Engineer: The target is the DUF2249 domain-containing protein from Rhodospirillum rubrum: MDDDTSPDLDLRGLAPPAPMVAILTRIDEGRATAPFTVTLPHYPAPLFEELERRGWDADVLSVGLDGARLRLFPARRR

The starting nanobody, numbered sequentially, is: QVQLQESGGGLVQPGGSLTLSCAASGYTQGIDWMGWFRQAPGKENEGVAAIVNYKGKTTYADSVKGRFTISRDNAKDTVYLRMNSLKPEDTAIYYCASLIWNYDTYTSEFYWGQGTQVTVSS

Analyst: All structures and binding outcomes here are computational estimates, and none has been measured.

Engineer: What happens in the first trial, with binder substitutions V52A in CDR2 and W101R and T107G in CDR3?

Analyst: They are predicted to impair binding severely. In the starting design, V52 rests against target Y43 and V60, W101 covers target M20 and Y43 through P46, and T107 meets target H42. Shrinking two side chains and charging a third plausibly removes too much nonpolar surface, but the variant cannot be placed reliably. The starting design remains the reference.

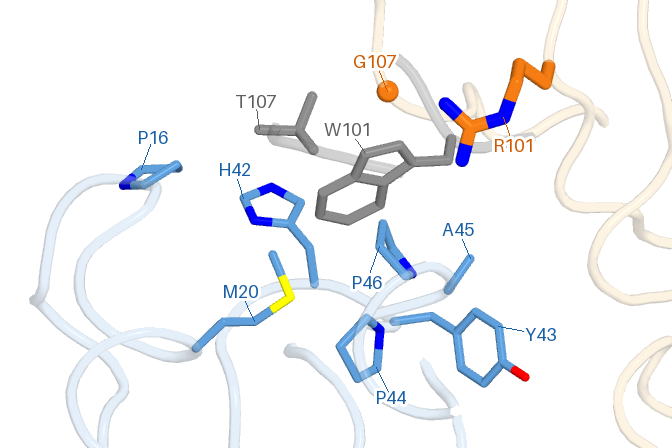
W101R and T107G overlaid on the earlier pose, with old side chains gray, new ones orange, and target residues, including M20 and H42 through P46, blue. The close-ups each come from a single predicted structure, whose polar contacts are dashed; the discussion ignores those that don't recur across predictions.

Engineer: What about Y54F in CDR2, with Y106R and T107S in CDR3?

Analyst: Predicted binding is about the same. F54 keeps the ring against target F48 and also reaches target E52. Position 106 gives up a glancing touch on target P16 and P17, and 107 leaves target H42. With contacts shifting elsewhere too, gains and losses may cancel.

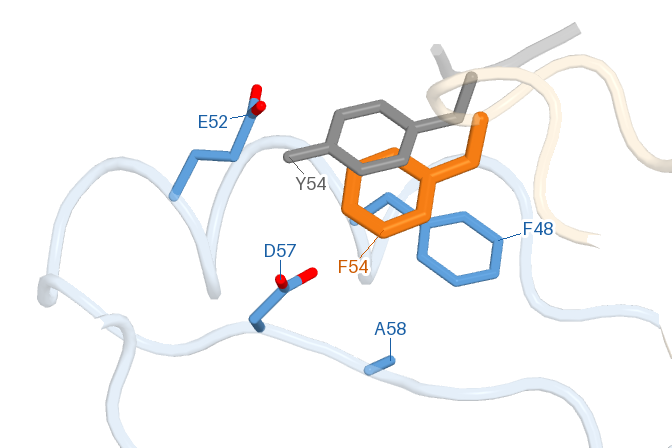
Y54F beside target F48 and E52.

Engineer: And Y54A alone?

Analyst: That is a large predicted loss, with no dependable bound arrangement. Alanine removes the ring that lies against target F48, suggesting that this contact helps anchor the binder.

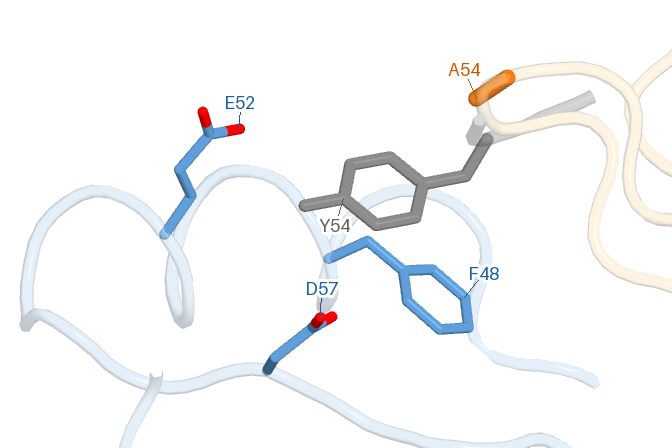
Y54A overlaid on the earlier pose, near target F48, E52 and D57.

Engineer: How does V52Q fare with L99I and Y106M in CDR3?

Analyst: This variant is predicted to bind more tightly and becomes the reference. Q52 loses valine's contact with target V60, but stays against target Y43 and adds a hydrogen bond to it. I99 touches that tyrosine as leucine does, and M106 settles against target P17. Binder K55 also switches its salt bridge from target D57 to E52. The new hydrogen bond may contribute, though no substitution is isolated.

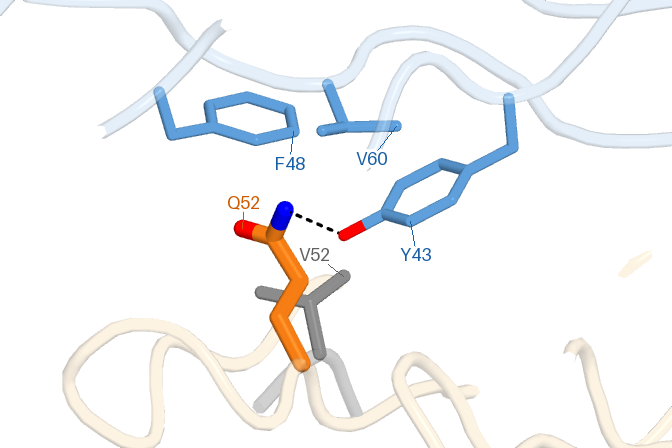
V52Q among target Y43, F48 and V60.

Engineer: What do Y54F, T107I and the CDR3 substitution S108K do to that reference?

Analyst: They are expected to hurt badly, and no reliable complex emerges. In the reference, Y54 hydrogen-bonds to target E52, T107 touches target P16 and H42, and S108 hydrogen-bonds to the backbone of target Y43. All three hydroxyls disappear, and lysine may not fit in serine's space.

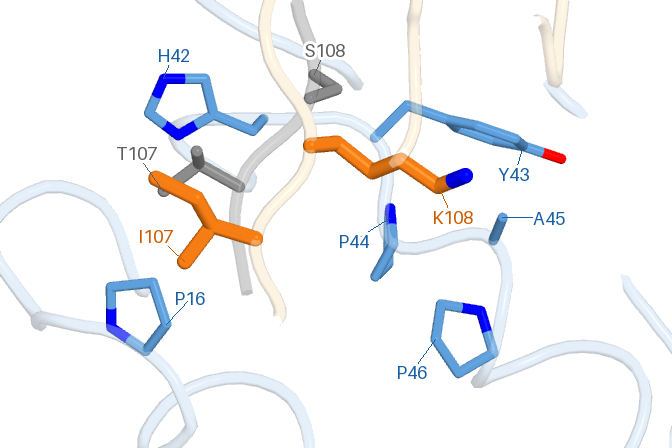
S108K and T107I near target P16 and H42 through P46.

Engineer: And T107I by itself?

Analyst: It is computed to be unfavorable. Isoleucine keeps the contact with target H42 but loses P16, while binder W101 slips off target Y43. A larger, wholly nonpolar side chain may shift the loop.

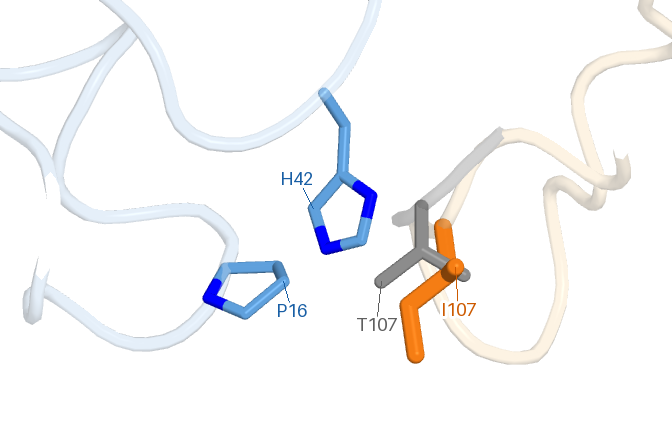
T107I beside target P16 and H42.

Engineer: What about W33L in CDR1, with M106L and E109D in CDR3?

Analyst: Together they give a predicted gain, and all three carry forward. L33 reaches target Y43 and V63 with less bulk than tryptophan, L106 keeps the contact with target P17, and neither acid at 109 steadily touches the target. Binder T59 gains a hydrogen bond to the backbone of target V60. The smaller residue at 33 might let the surfaces settle together, but the credit cannot be divided.

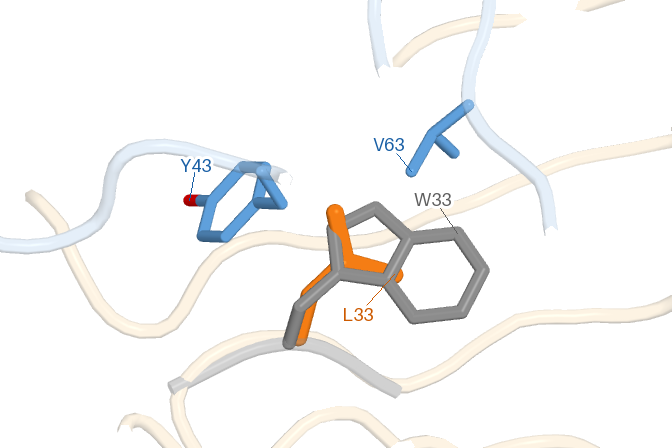
W33L beside target Y43 and V63.

Engineer: How do K57L and T59S in CDR2 fare with S108P?

Analyst: The variant is predicted to bind far more weakly. Binder K57 forms salt bridges with target D57 and D59 and a hydrogen bond to the backbone of target A58, whereas leucine merely grazes A58. S59 and P108 touch target V60 and H42, but both positions lose their hydrogen bonds to the target backbone. Losing these polar links probably explains the result.

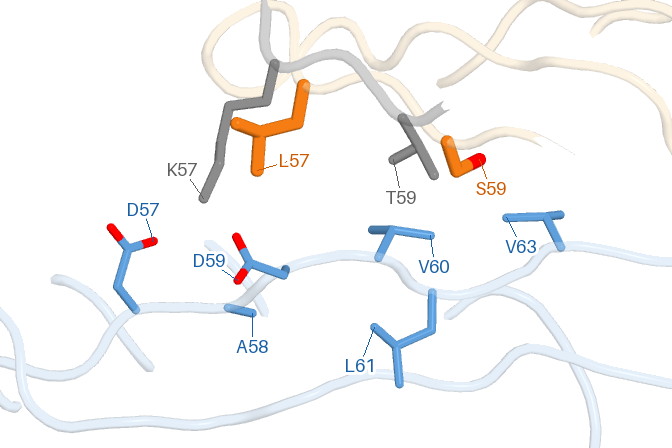
K57L and T59S along target D57 through L61.

Engineer: Suppose D32E in CDR1 comes with W101R and F110Y in CDR3?

Analyst: That is computed to be strongly unfavorable. E32 still touches target A45. R101 gains a salt bridge to target E49 and a hydrogen bond to the A45 backbone, but loses P44. Y110 trades packing against target G64 and L65 for a hydrogen bond to the G64 backbone. The new polar links apparently cannot replace the lost packing.

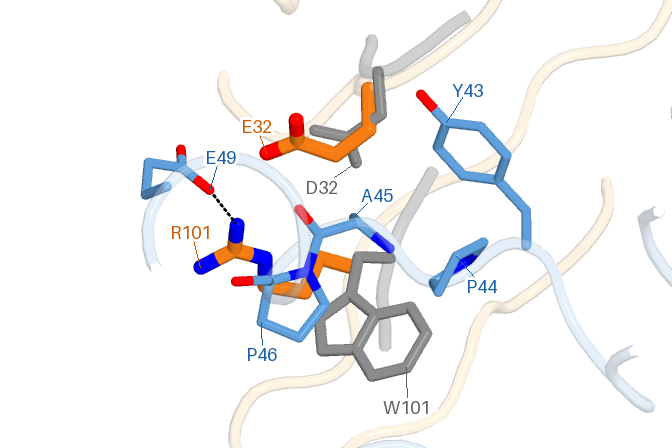
W101R and D32E near target Y43 through P46 and E49.

Engineer: What about L33N, F110L and, in CDR2, K55D?

Analyst: A large loss is predicted, and the binder's placement becomes uncertain. Asparagine puts a polar group where leucine meets target Y43 and V63. Aspartate reverses the charge paired with target E52, and L110 removes the ring over target G64 and L65. Any of these could contribute.

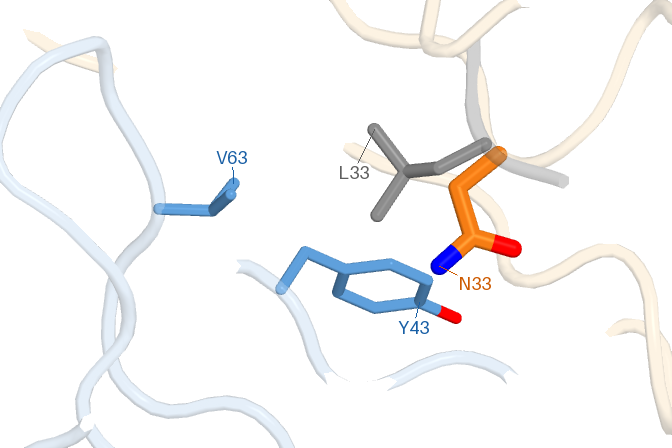
L33N overlaid on the earlier pose, beside target Y43 and V63.

Engineer: What does Y54L do alone?

Analyst: It is predicted to impair binding. Leucine still touches target F48 and E49 but cannot make tyrosine's hydrogen bond to target E52. Binder Q52 also loses its hold on target Y43, so nonpolar bulk alone seems insufficient to seat CDR2.

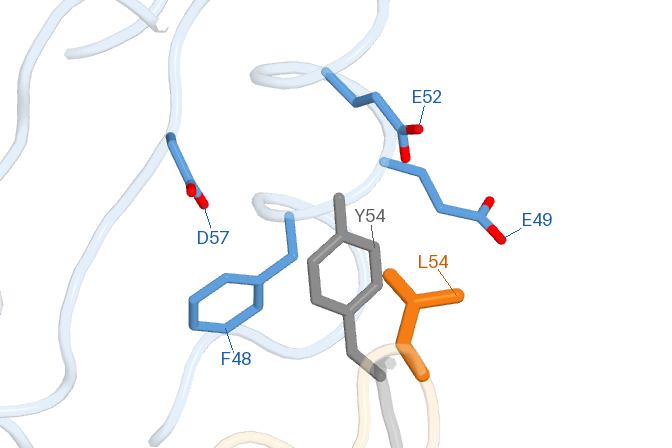
Y54L near target F48, E49 and E52.

Engineer: And F110W?

Analyst: This substitution is predicted to improve binding and joins the reference. Tryptophan keeps the contacts with target G64 and L65 and extends to V63, which binder L33 gives up. The broader ring probably covers this nonpolar patch more fully.

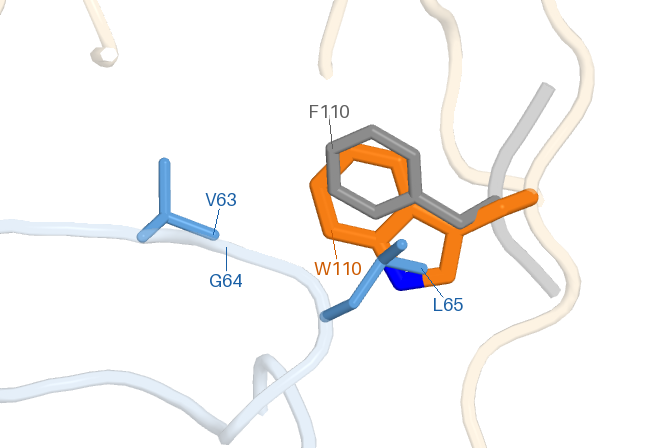
F110W beside target V63, G64 and L65.

Engineer: How does K55R compare?

Analyst: Predicted binding barely changes, so lysine stays. Arginine loses the salt bridge to target E52 and only brushes target D57, suggesting that this bridge contributes little.

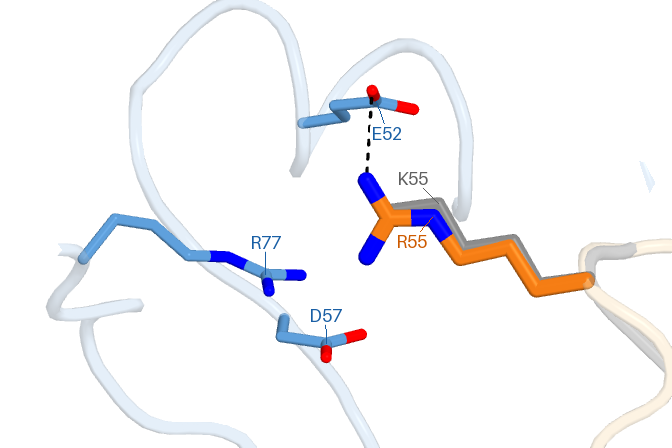
K55R near target E52, D57 and R77.

Engineer: What about L106E?

Analyst: It is computed to be roughly neutral and is not kept. Glutamate touches target P16 as leucine does, although binder W101 loses target M20. Position 106 may be exposed enough to leave a charge in water.

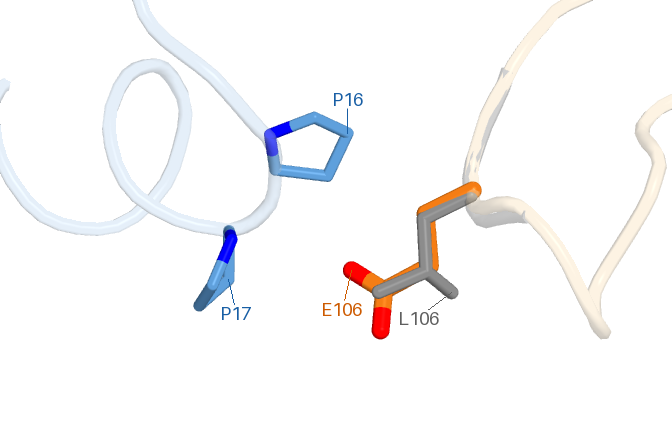
L106E beside target P16 and P17.

Engineer: And L33H, Y54R and K57E together?

Analyst: They are expected to hurt greatly. Position 33 moves from target Y43 to V63, and R54 keeps target F48 but loses E49 and E52. Binder E57 forfeits lysine's salt bridges and brings a negative charge near target D59. Repulsion there is a likely contributor.

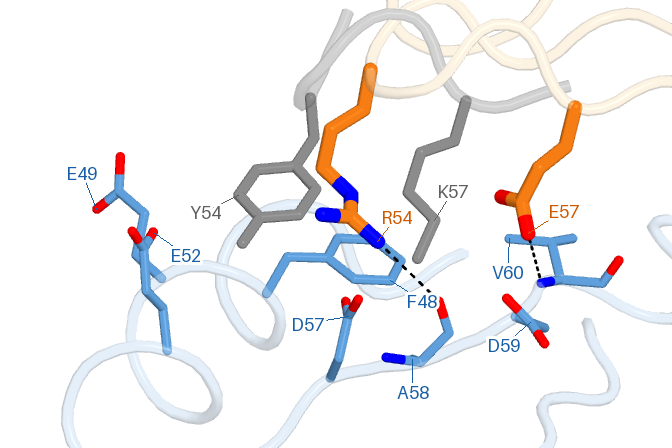
Y54R and K57E near target F48, E52, D57 and D59.

Engineer: What happens with I99V?

Analyst: No clear change is predicted, and isoleucine stays. Valine still reaches target Y43, so a slightly shorter nonpolar side chain appears sufficient.

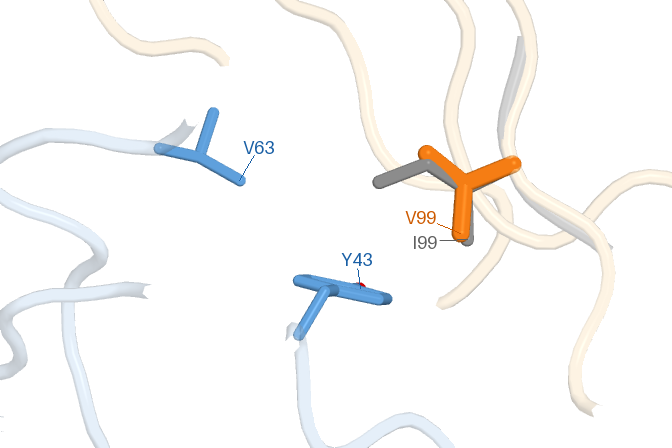
I99V beside target Y43 and V63.

Engineer: And W101V?

Analyst: That is a predicted loss. Tryptophan spans target M20, P44, A45 and P46, while valine reaches only A45. Binder Y103 picks up target P46, but apparently cannot compensate for the missing broad ring.

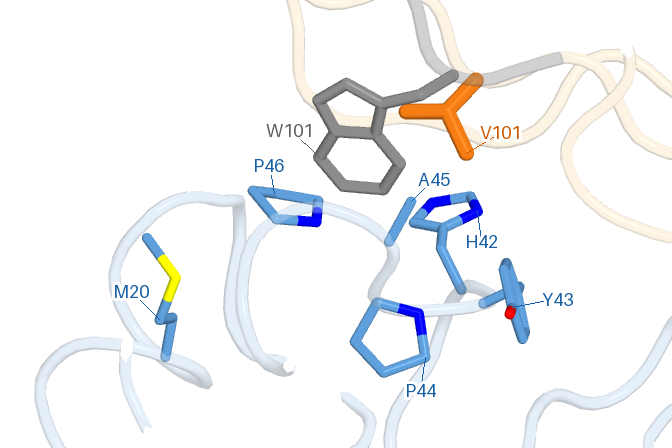
W101V near target M20 and H42 through P46.

Engineer: How does Y54R fare on its own?

Analyst: The variant is predicted to bind more weakly. Arginine only skims target E49, giving up tyrosine's contact with F48 and hydrogen bond to E52. Despite the nearby acids, this site seems to prefer a ring to a positive charge.

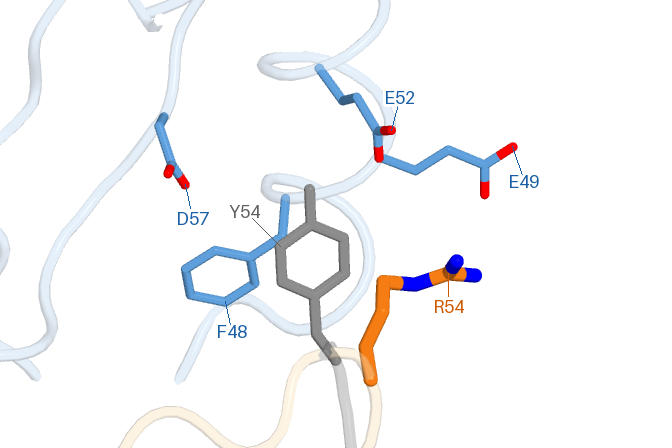
Y54R near target F48, E49 and E52.

Engineer: What about K57Y, T59W and T107W?

Analyst: The combination is computed to be unfavorable. W59 spreads over target V60 through S62, moving its backbone hydrogen bond from V60 to L61. W107 adds target P16 and P41 to H42. Binder Y57 hydrogen-bonds to target D57 but cannot form lysine's salt bridges. The added surface may not repay the lost charge pairing, though the tryptophans could carry their own costs.

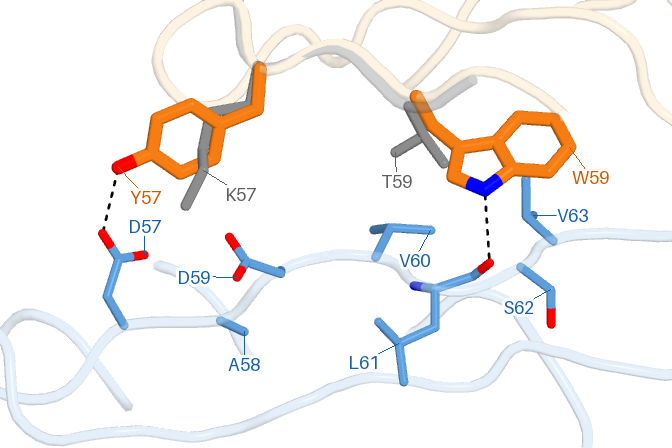
T59W and K57Y along target D57 through V63.

Engineer: Which design is best overall?

Analyst: The reference carrying W33L, V52Q, L99I, Y106L, E109D and F110W, which is predicted to bind far more tightly than the start and has a confidently modelled interface: QVQLQESGGGLVQPGGSLTLSCAASGYTQGIDLMGWFRQAPGKENEGVAAIQNYKGKTTYADSVKGRFTISRDNAKDTVYLRMNSLKPEDTAIYYCASIIWNYDTLTSDWYWGQGTQVTVSS

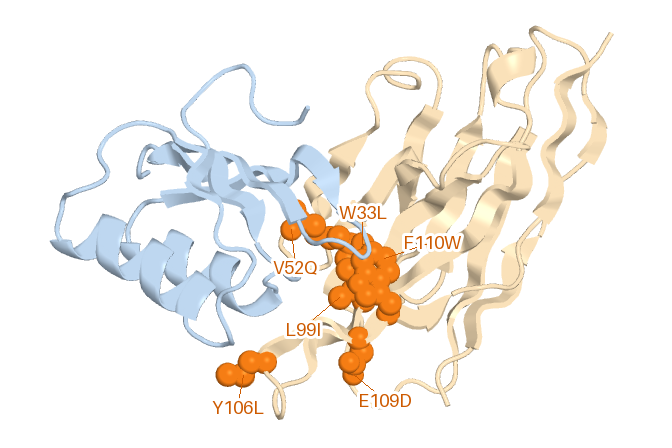
The final complex, with the target pale blue, the binder pale orange, and side chains that differ from the start as orange spheres.

Engineer: What does this target want from a binder?

Analyst: The predictions favor aromatic side chains at three binder positions, each supported by single substitutions: Y54 against target F48 and E52, W101 across target P44 through P46, and W110 over target V63 through L65.

Combined substitutions suggest, less directly, keeping binder K57 positive beside target D57 and D59, surrounding target Y43 with binder L33, Q52 and an aliphatic residue at 99, and retaining T59 and S108 for hydrogen bonds to the target backbone. Binder position 106 tolerates varied chemistry, and 55 accepts lysine or arginine.

The predictions argue against nonaromatic residues at 54 or 101, isoleucine at 107, and probably an acid at 57. Extra contacts elsewhere are not expected to help when they cost the aromatic packing or K57's charge pairing.